Designing a nanobody against a cyanobacterial dehydratase

The target is a putative pterin-4-alpha-carbinolamine dehydratase from Cyanophyceae, and the binder is a 112-residue nanobody.

Target sequence: MATPAPLSKEELNVALSQISDWSIKDGKLHRQFQFASFVEAFGFMSSVALVAEAAGHHPEWFNVYNRVTIDLTTHDAGGITSKDIELASKVDKLAK

Starting nanobody: EVQLVESGGGLVQAGGSLRLSCVASGIIIRNNSMAWYRQPPGNERDWVATIFGDLTFYADSVKGRFTVSRDNAKNTLYLQMNSLEPEDTATYYCWDRDNEIWGQGTLVTVSS

A model of the two together, with the target as the first chain:
């Protein structure tokens, strides 16, 4: 089985402190991003897409104009795993 | 054969340091979520630290004192334990979360 087990409650609490702009919503890591323009939002999404594909782990997301909403979970594991935390951290770096 | 083998445990005085190793064979741990757990005498296993890629997380009780790391060339996971306290006395286990495989454990005893 290549899918890691979900993080324990203690692990997740500690991990969230390191990615403090993310929250838990409906059992998933959740963050909304806002940019100055649609072009900047789309550029961000394009960068995220490349990082996600390289990691083999992909977000649930949508975009309206300059807003991008990202939810992360590992469906086959039934919860949040290290893959979700790692992608969230990379996404944060790309949003700068 | 797939196994994780811990080593480096022993008796140390409070305030001392130990470095634990976990050597993996039969699997490659480079891209796996790896963790250290510990089981104090007569108690359940408690989470100590997790490493995945460049991410590291620590239980509050060990944060600032313990450091988890990985040497991918040696397929080995490490736990550097500094400023050890008697409450750190436990059998320490290496765990590969992706493969759900535990090591056999290495005993650390911290005397006051």
């Amino acid at each position: 089985m290549a899918t890691p087990a979900p993080l324990s409650k203690e692990e997740l609490n500690v991990a969230l402190s390191q990615i403090s702009d993310w929250s838990i919503k409906d059992g998933k890591l959740h963050r909304q991003f806002q940019f100055a323009s649609f072009v900047e939002a789309f550029g961000f999404m394009s960068s995220v897409a490349l990082v996600a594909e390289a990691a083999g782990h992909h977000p649930e997301w949508f975009n309206v104009y300059n807003r991008v909403t990202i939810d992360l979970t590992t469906h086959d594991a039934g919860g949040i795993t290290s893959k979700d935390i790692e992608l969230a951290s990379k996404v944060d770096k790309l949003a700068k | 054969e797939v196994q994780l083998v811990e080593s480096g445990g022993g008796l140390v005085q409070a305030g001392g340091s130990l470095r634990l190793s976990c050597v993996a064979s039969g699997i490659i741990i480079r891209n796996n979520s790896m963790a250290w757990y510990r089981q104090p005498p007569g108690n359940e296993r408690d989470w100590v630290a997790t490493i995945f890629g460049d991410l590291t997380f620590y239980a509050d009780s060990v944060k600032g004192r313990f450091t988890v790391s990985r040497d991918n060339a040696k397929n080995t996971l490490y736990l550097q334990m500094n400023s050890l306290e008697p409450e750190d006395t436990a059998t320490y286990y290496c765990w590969d979360r992706d493969n759900e495989i535990w090591g056999q454990g290495t005993l650390v005893t911290v005397s006051s």

The site takes in the target's N-terminal tail, the helix that follows it, and a helix near the C-terminus. In the starting design, the nanobody's Trp47 and Thr50 meet the first helix around Glu11, while Ser33, Phe52 and Leu55 meet the other around Ser82 and Glu86. Its Phe57 spans both helices, and Arg97 reaches the tail and Glu11. Numbering runs sequentially along each chain, with no antibody scheme.

None of these nanobodies has been made or tested; all structures and outcomes are computed. Each mutant is built on the best design so far and compared with it.

1. Hypothetically, would T50M with T56G make the nanobody worse or better at binding? Prediction: worse. In CDR2, Thr50 hydrogen-bonds to the target's Glu11, and the backbone of Thr56 bonds to the target's Gln18. Methionine has no hydroxyl and merely rests against Glu11, while Gly56 hardly reaches Gln18. The nanobody shifts, gaining contacts through Phe52 and Gly53 but losing some through Trp47 and Arg97. Either lost hydrogen bond could contribute, and the starting design stays.

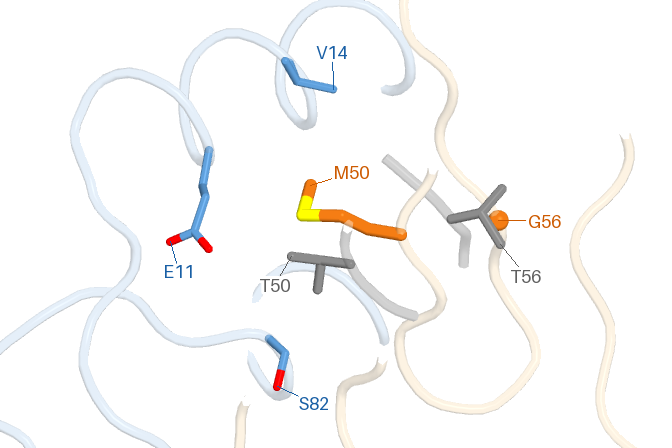
T50M and T56G near the target's Glu11, Val14 and Ser82, with old side chains gray, new ones orange and target residues blue. Dashes in these pictures mark polar contacts in a single prediction; some don't hold up in repeat predictions, and the text doesn't count them.

2. Is the D98G mutant a stronger or weaker binder than the best design so far? Prediction: much weaker. Asp98, in CDR3, only grazes Ala2, Thr3 and Pro4 of the target's tail, yet with glycine the model cannot place the nanobody reliably. Such light contacts don't explain so large a drop. Glycine may leave the loop too flexible.

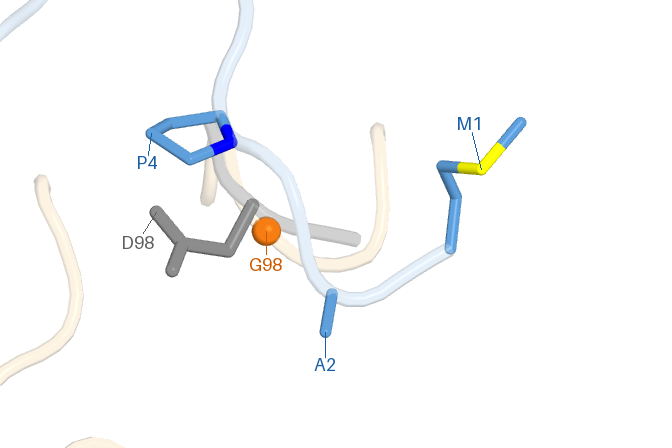
D98G overlaid on the earlier pose, with the target's Met1, Ala2 and Pro4.

3. What's the binding verdict on T56G alone? Prediction: strongly unfavorable. Thr56 bonds to the target's Gln18 through its backbone, which glycine could in principle do too, but no dependable pose emerges. Threonine's branched side chain may hold that backbone in shape. Oddly, the predicted loss is larger than when T50M comes along, and the contacts don't say why.

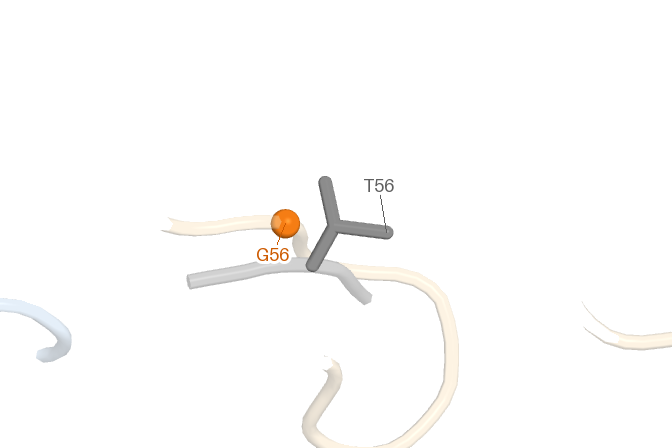
T56G, with no target residue near enough to be drawn.

4. Does combining S33T and L55N make a better binder? Prediction: no, a far worse one. Ser33 in CDR1 hydrogen-bonds to the target's Ser82, and Leu55 in CDR2 lies against the target's Ile85 and Glu86. The mutant has no reliable placement. Threonine's extra methyl might crowd the first contact, and polar asparagine is probably a poor partner for Ile85, but the two effects can't be separated.

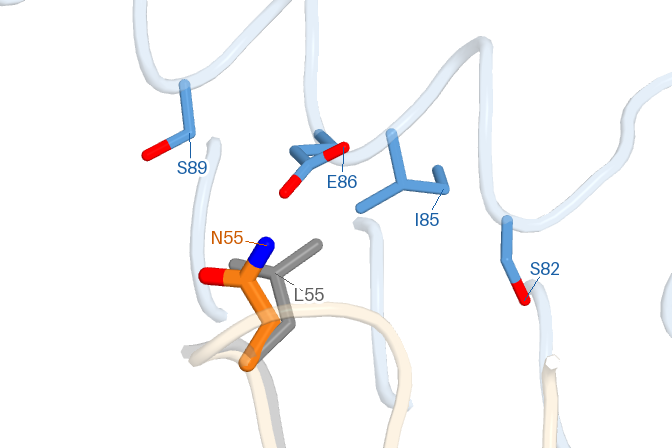
L55N overlaid on the earlier pose, with the target's Ser82, Ile85, Glu86 and Ser89.

5. In which direction do Y58A, R97I and D98P together shift affinity? Prediction: sharply downward. Arg97 forms a salt bridge with the target's Glu11 and leans on Pro4 and Ala5, whereas Tyr58 and Asp98 only skim the target. The model finds no convincing complex. Losing the positive charge is a plausible cause, though proline could also distort CDR3, and removing the tyrosine ring could unsettle the nanobody itself.

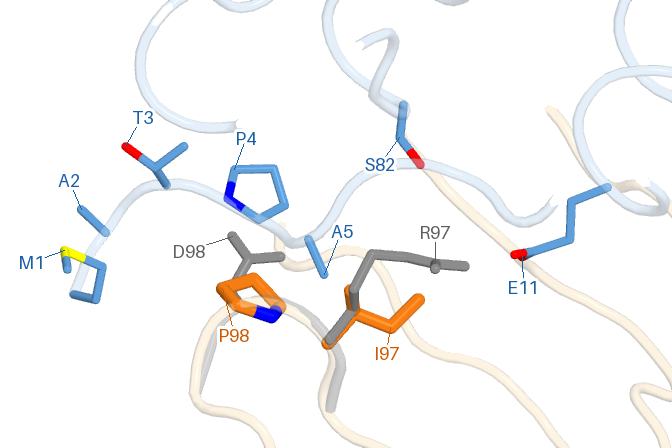
R97I and D98P overlaid on the earlier pose, with the target's Met1 through Ala5, Glu11 and Ser82.

6. Relative to the best design so far, is the mutant with D54W and D98P a tighter or looser binder? Prediction: far looser. Asp54 in CDR2 has no steady contact with the target, and Asp98 only brushes the tail, so there is little direct contact to lose. Still, the pose becomes uncertain. Proline's constrained backbone is a suspect again, as is the bulky tryptophan.

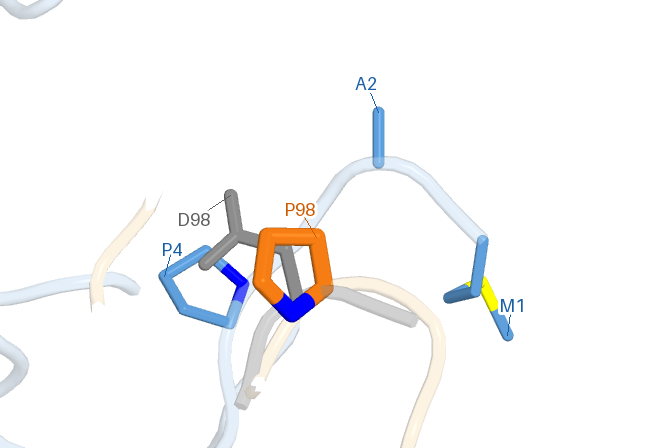
D98P overlaid on the earlier pose, with the target's Met1, Ala2 and Pro4.

7. Hypothetically, would F57L make binding worse or better? Prediction: better. Phe57 in CDR2 touches the target's Ala15, Gln18 and Ile85. Leucine keeps Ala15 and trades the others for Glu11 and Val14, settling along the first helix. A smaller, branched hydrophobic side chain seems to fit this valine and alanine surface better than a flat ring. F57L is carried forward.

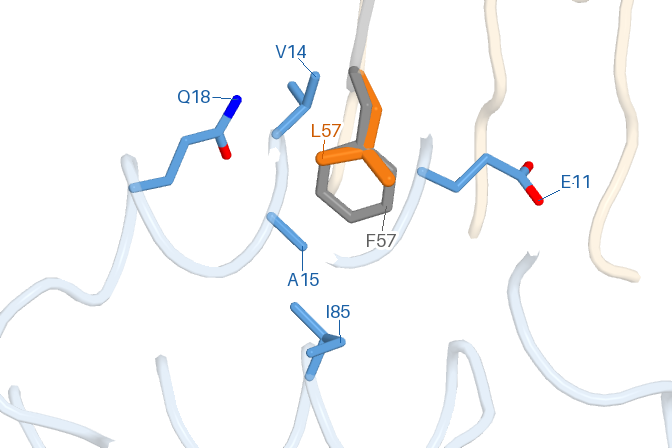
F57L with the target's Glu11, Val14, Ala15, Gln18 and Ile85.

8. Is the D54E mutant a stronger or weaker binder than the best design so far? Prediction: neither, about on par. Asp54 now sits just within reach of the target's Glu86. Glutamate keeps the charge and extends toward the target's Lys93 as well, but both contacts are marginal and no salt bridge forms. This position appears to lie on the rim of the interface, and Asp54 stays.

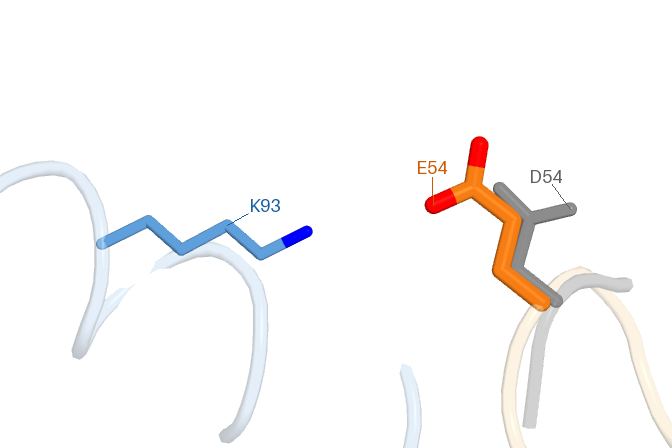
D54E with the target's Lys93.

9. What's the binding verdict on F52Q with D98I? Prediction: strongly unfavorable. Phe52 in CDR2 lies against the target's Ser82 and Glu86. Glutamine gives up Glu86, touches Pro4, and hydrogen-bonds to Ser82 and the backbone of Ala5. Ile98, like the aspartate before it, scarcely meets the tail. The new hydrogen bonds may not repay the loss of the ring's broad surface, although D98I could share the blame.

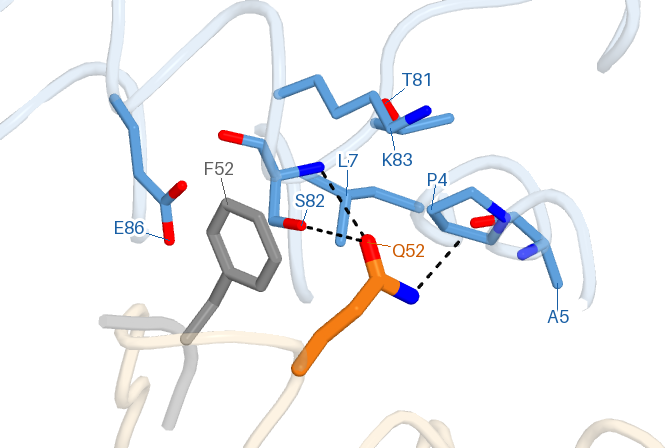
F52Q with the target's Pro4, Ala5, Leu7, Thr81, Ser82, Lys83 and Glu86.

10. Does D98N make the nanobody a better binder? Prediction: yes, it does. Asp98 makes only glancing contact with the target's Ala2 and Pro4. Asparagine nestles against both and hydrogen-bonds to the backbone of Ala2. It has nearly the same shape as aspartate, but it is neutral and can donate a hydrogen bond, which likely suits the tail's exposed backbone. The side chains of glycine, proline and isoleucine offer no such donor. D98N joins F57L.

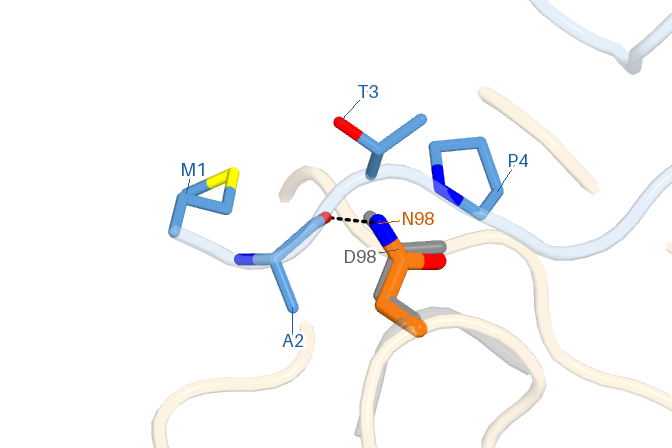
D98N with the target's Met1, Ala2, Thr3 and Pro4.

11. Which way do N31D, T50K and E100S move affinity? Prediction: steeply downward. Asn31 in CDR1 rests on the target's Met1, Thr50 bonds to Glu11, and Glu100 in CDR3 just reaches Ala5. The mutant yields no trustworthy pose. Lysine looks like a natural partner for Glu11, but it may be too long for the space threonine fills. With three mutations at once, that remains a guess.

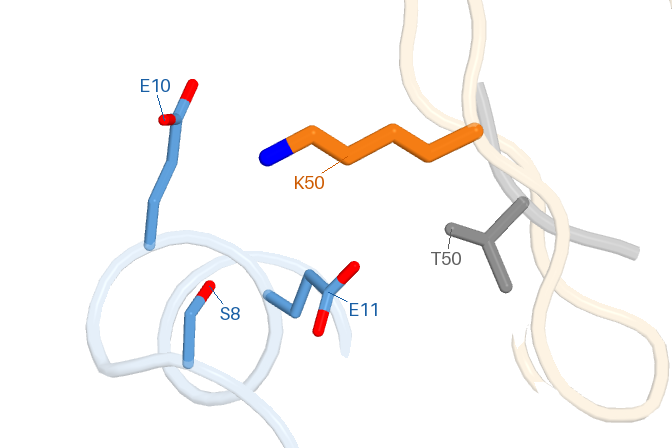
T50K with the target's Ser8, Glu10 and Glu11.

12. Relative to the best design so far, does N32H with L57F bind more tightly or more loosely? Prediction: much more loosely. Asn32 in CDR1 brushes the target's Met1, and histidine loses even that. Restoring phenylalanine at 57 keeps the contact with Ala15 but drops Val14, and the nanobody shifts. This agrees with the earlier preference for leucine, though the histidine may add to the loss.

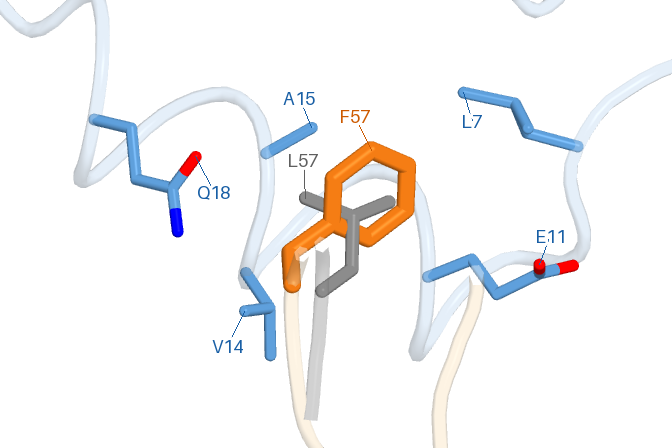
L57F with the target's Leu7, Glu11, Val14, Ala15 and Gln18.

13. Hypothetically, would L57S make binding worse or better? Prediction: far worse. Leu57 covers the target's Val14 and Ala15, and with serine the model no longer settles on a pose. Serine is short and polar, so it probably leaves that hydrophobic patch uncovered. Being smaller than phenylalanine is evidently not enough.

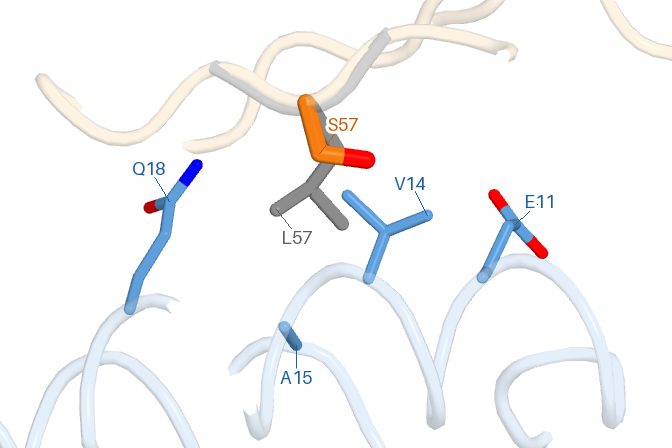
L57S overlaid on the earlier pose, with the target's Glu11, Val14, Ala15 and Gln18.

14. Is the mutant with T50E and L57Y stronger or weaker than the best design so far? Prediction: much weaker. No reliable complex emerges, and both mutations are suspect. Glutamate replaces Thr50's hydrogen bond to the target's Glu11 with a potentially repulsive charge. Tyrosine puts a ring back where Leu57 fits against the target's Val14 and Ala15.

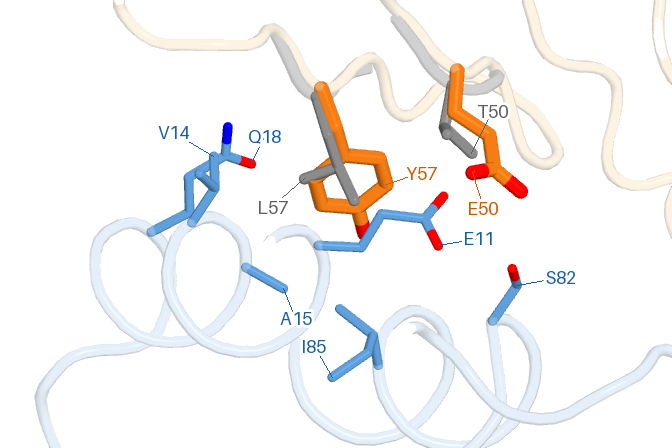
L57Y and T50E overlaid on the earlier pose, with the target's Glu11, Val14, Ala15, Gln18, Ser82 and Ile85.

15. What's the binding verdict on T50V? Prediction: strongly unfavorable. Valine has almost the same shape as threonine, with a methyl in place of the hydroxyl that bonds to the target's Glu11. That small swap leaves the model without a dependable pose. It is the clearest sign that the hydroxyl matters, and it fits the poor showing of the mutants carrying methionine, lysine or glutamate here.

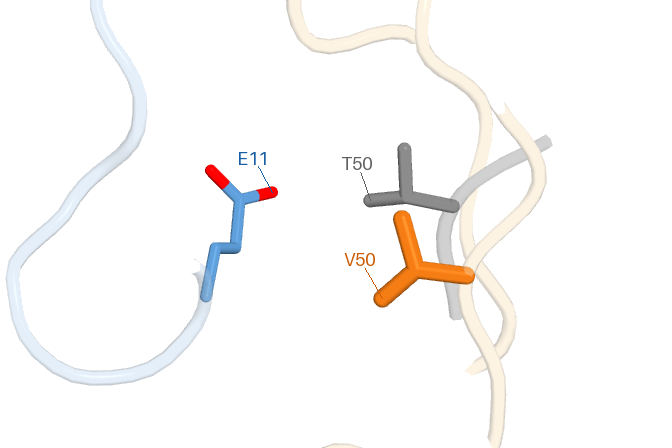
T50V with the target's Glu11.

16. Does S33D with T56I make a better binder? Prediction: yes, it does. Asp33 keeps serine's hydrogen bond to the target's Ser82 and adds contact with Pro4. Ile56 preserves the backbone bond to Gln18, suggesting that this position needs threonine's branching more than its hydroxyl. Elsewhere, Arg97 gives up Pro4 but gains hydrogen bonds to the backbone of Ala5 and Pro6. Phe52 trades Lys83 for Ile85, as Leu55 eases away from Ile85. Neither mutation can be credited alone, and both are kept.

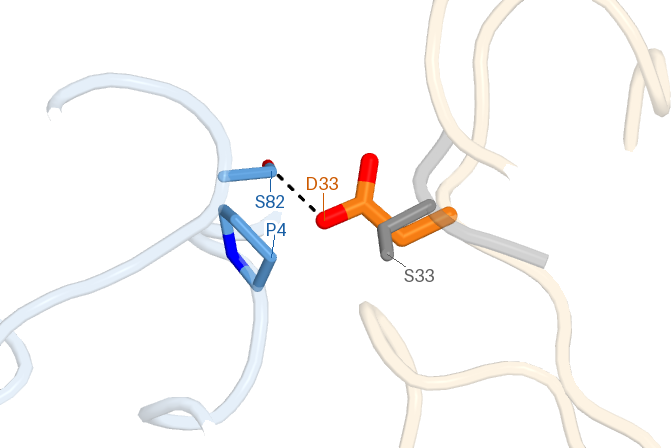
S33D with the target's Pro4 and Ser82.

17. In which direction do N32Y, L55F and E100K shift affinity? Prediction: upward. All three positions go from faint to solid contact. Tyr32 lies against the target's Met1. Phe55 spreads across Gln18, Ile19, Ile85, Glu86 and Ser89, bridging both helices where leucine only skimmed Gln18 and Ile85. Lys100 rests on Ala5 and hydrogen-bonds to the backbone of Thr3. Asn98 also reaches Met1, although Asp33 loses Pro4 and now sits near the like-charged Glu86. The added contact seems to outweigh those costs, and the three are carried forward together.

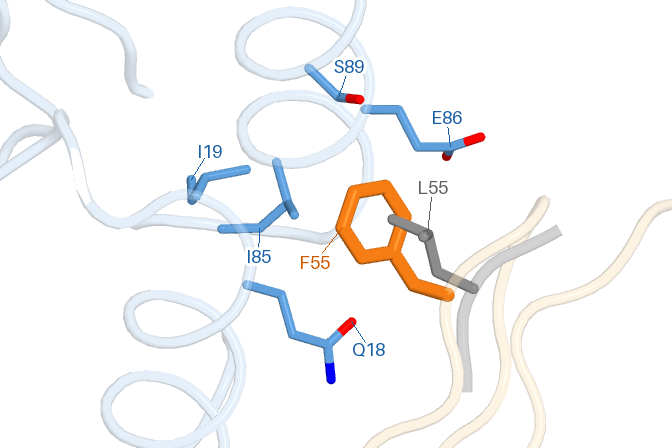
L55F with the target's Gln18, Ile19, Ile85, Glu86 and Ser89.

18. Relative to the best design so far, is the mutant with G53P and R97K a tighter or looser binder? Prediction: far looser. Lys97 keeps the salt bridge to the target's Glu11 and the bond to Pro6, but loses arginine's hydrogen bonding to Ala5. Pro53 loses glycine's light touch on Glu86. Meanwhile, Asp33 lets go of Ser82, and Asp54 replaces it as the acid near Glu86. Charge alone may be insufficient at 97, or proline may bend CDR2 out of shape.

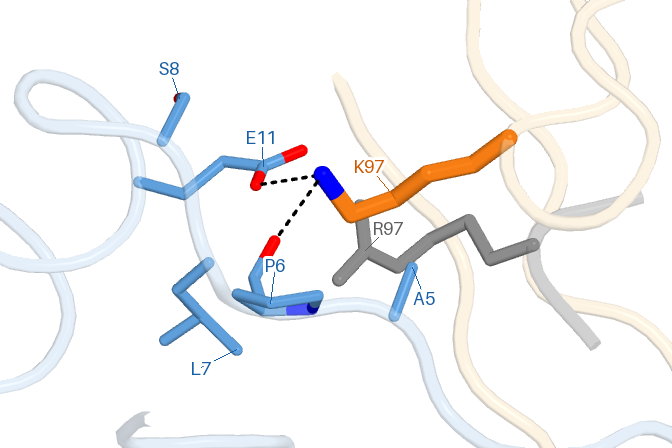
R97K with the target's Ala5, Pro6, Leu7, Ser8 and Glu11.

19. Hypothetically, would F55I, L57H and K100V make binding worse or better? Prediction: far worse. The model cannot place this mutant with any confidence. Isoleucine likely covers less of the two target helices than Phe55, histidine brings a polar ring to the target's Val14 and Ala15, and valine lacks lysine's reach and amino group for bonding to Thr3. Any of these could account for the drop.

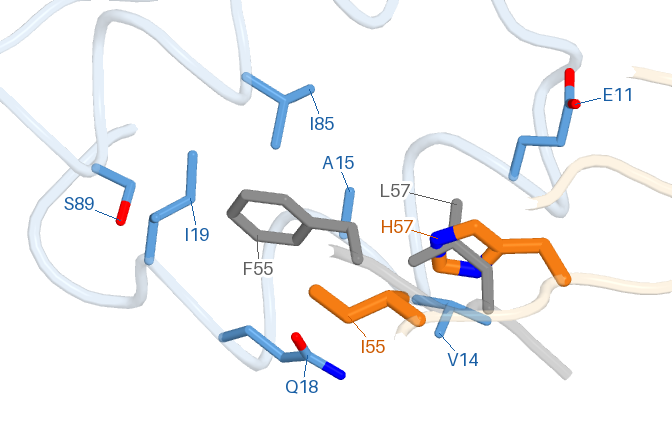
F55I and L57H with the target's Glu11, Val14, Ala15, Gln18, Ile19, Ile85 and Ser89.

The best design overall is mutant 17, which carries N32Y, S33D, L55F, T56I, F57L, D98N and E100K. It has a confidently modelled interface and is predicted to bind far better than the starting nanobody.

Final sequence: EVQLVESGGGLVQAGGSLRLSCVASGIIIRNYDMAWYRQPPGNERDWVATIFGDFILYADSVKGRFTVSRDNAKNTLYLQMNSLEPEDTATYYCWDRNNKIWGQGTLVTVSS

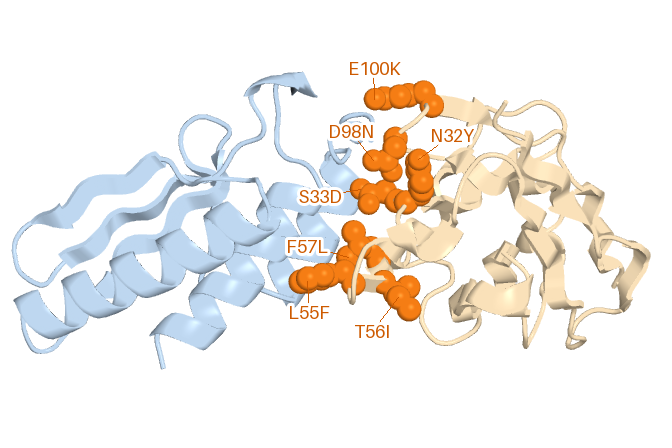
The final complex, with the target pale blue, the nanobody pale orange, and side chains that differ from the start as orange spheres.

So what does this target want? Around its Glu11, the predictions favor a small hydroxyl-bearing side chain at nanobody position 50 and arginine at 97, which also bonds to the tail's backbone. Trp47 contacts Glu11 too, but is never varied. Across the helices, they favor hydrophobic residues of the right shape: leucine at 57 for the target's Val14 and Ala15, and a branched side chain at 56, whose backbone meets Gln18. Phenylalanines at 52 and 55 and a hydrogen-bond partner for the target's Ser82 at 33 also appear to suit, though these are only tested in combinations.

Along the target's tail, the predictions favor hydrogen-bond donors that can reach the backbone. Asparagine at nanobody position 98 is the clearest case, while lysine at 100 and a tyrosine at 32, resting on Met1, help as part of a group.

The predictions argue against glycine at 56 or 98, losing the hydroxyl at 50, and polar or aromatic residues at 57. Every mutant with a new proline in CDR2 or CDR3 also fares badly, though always alongside other mutations.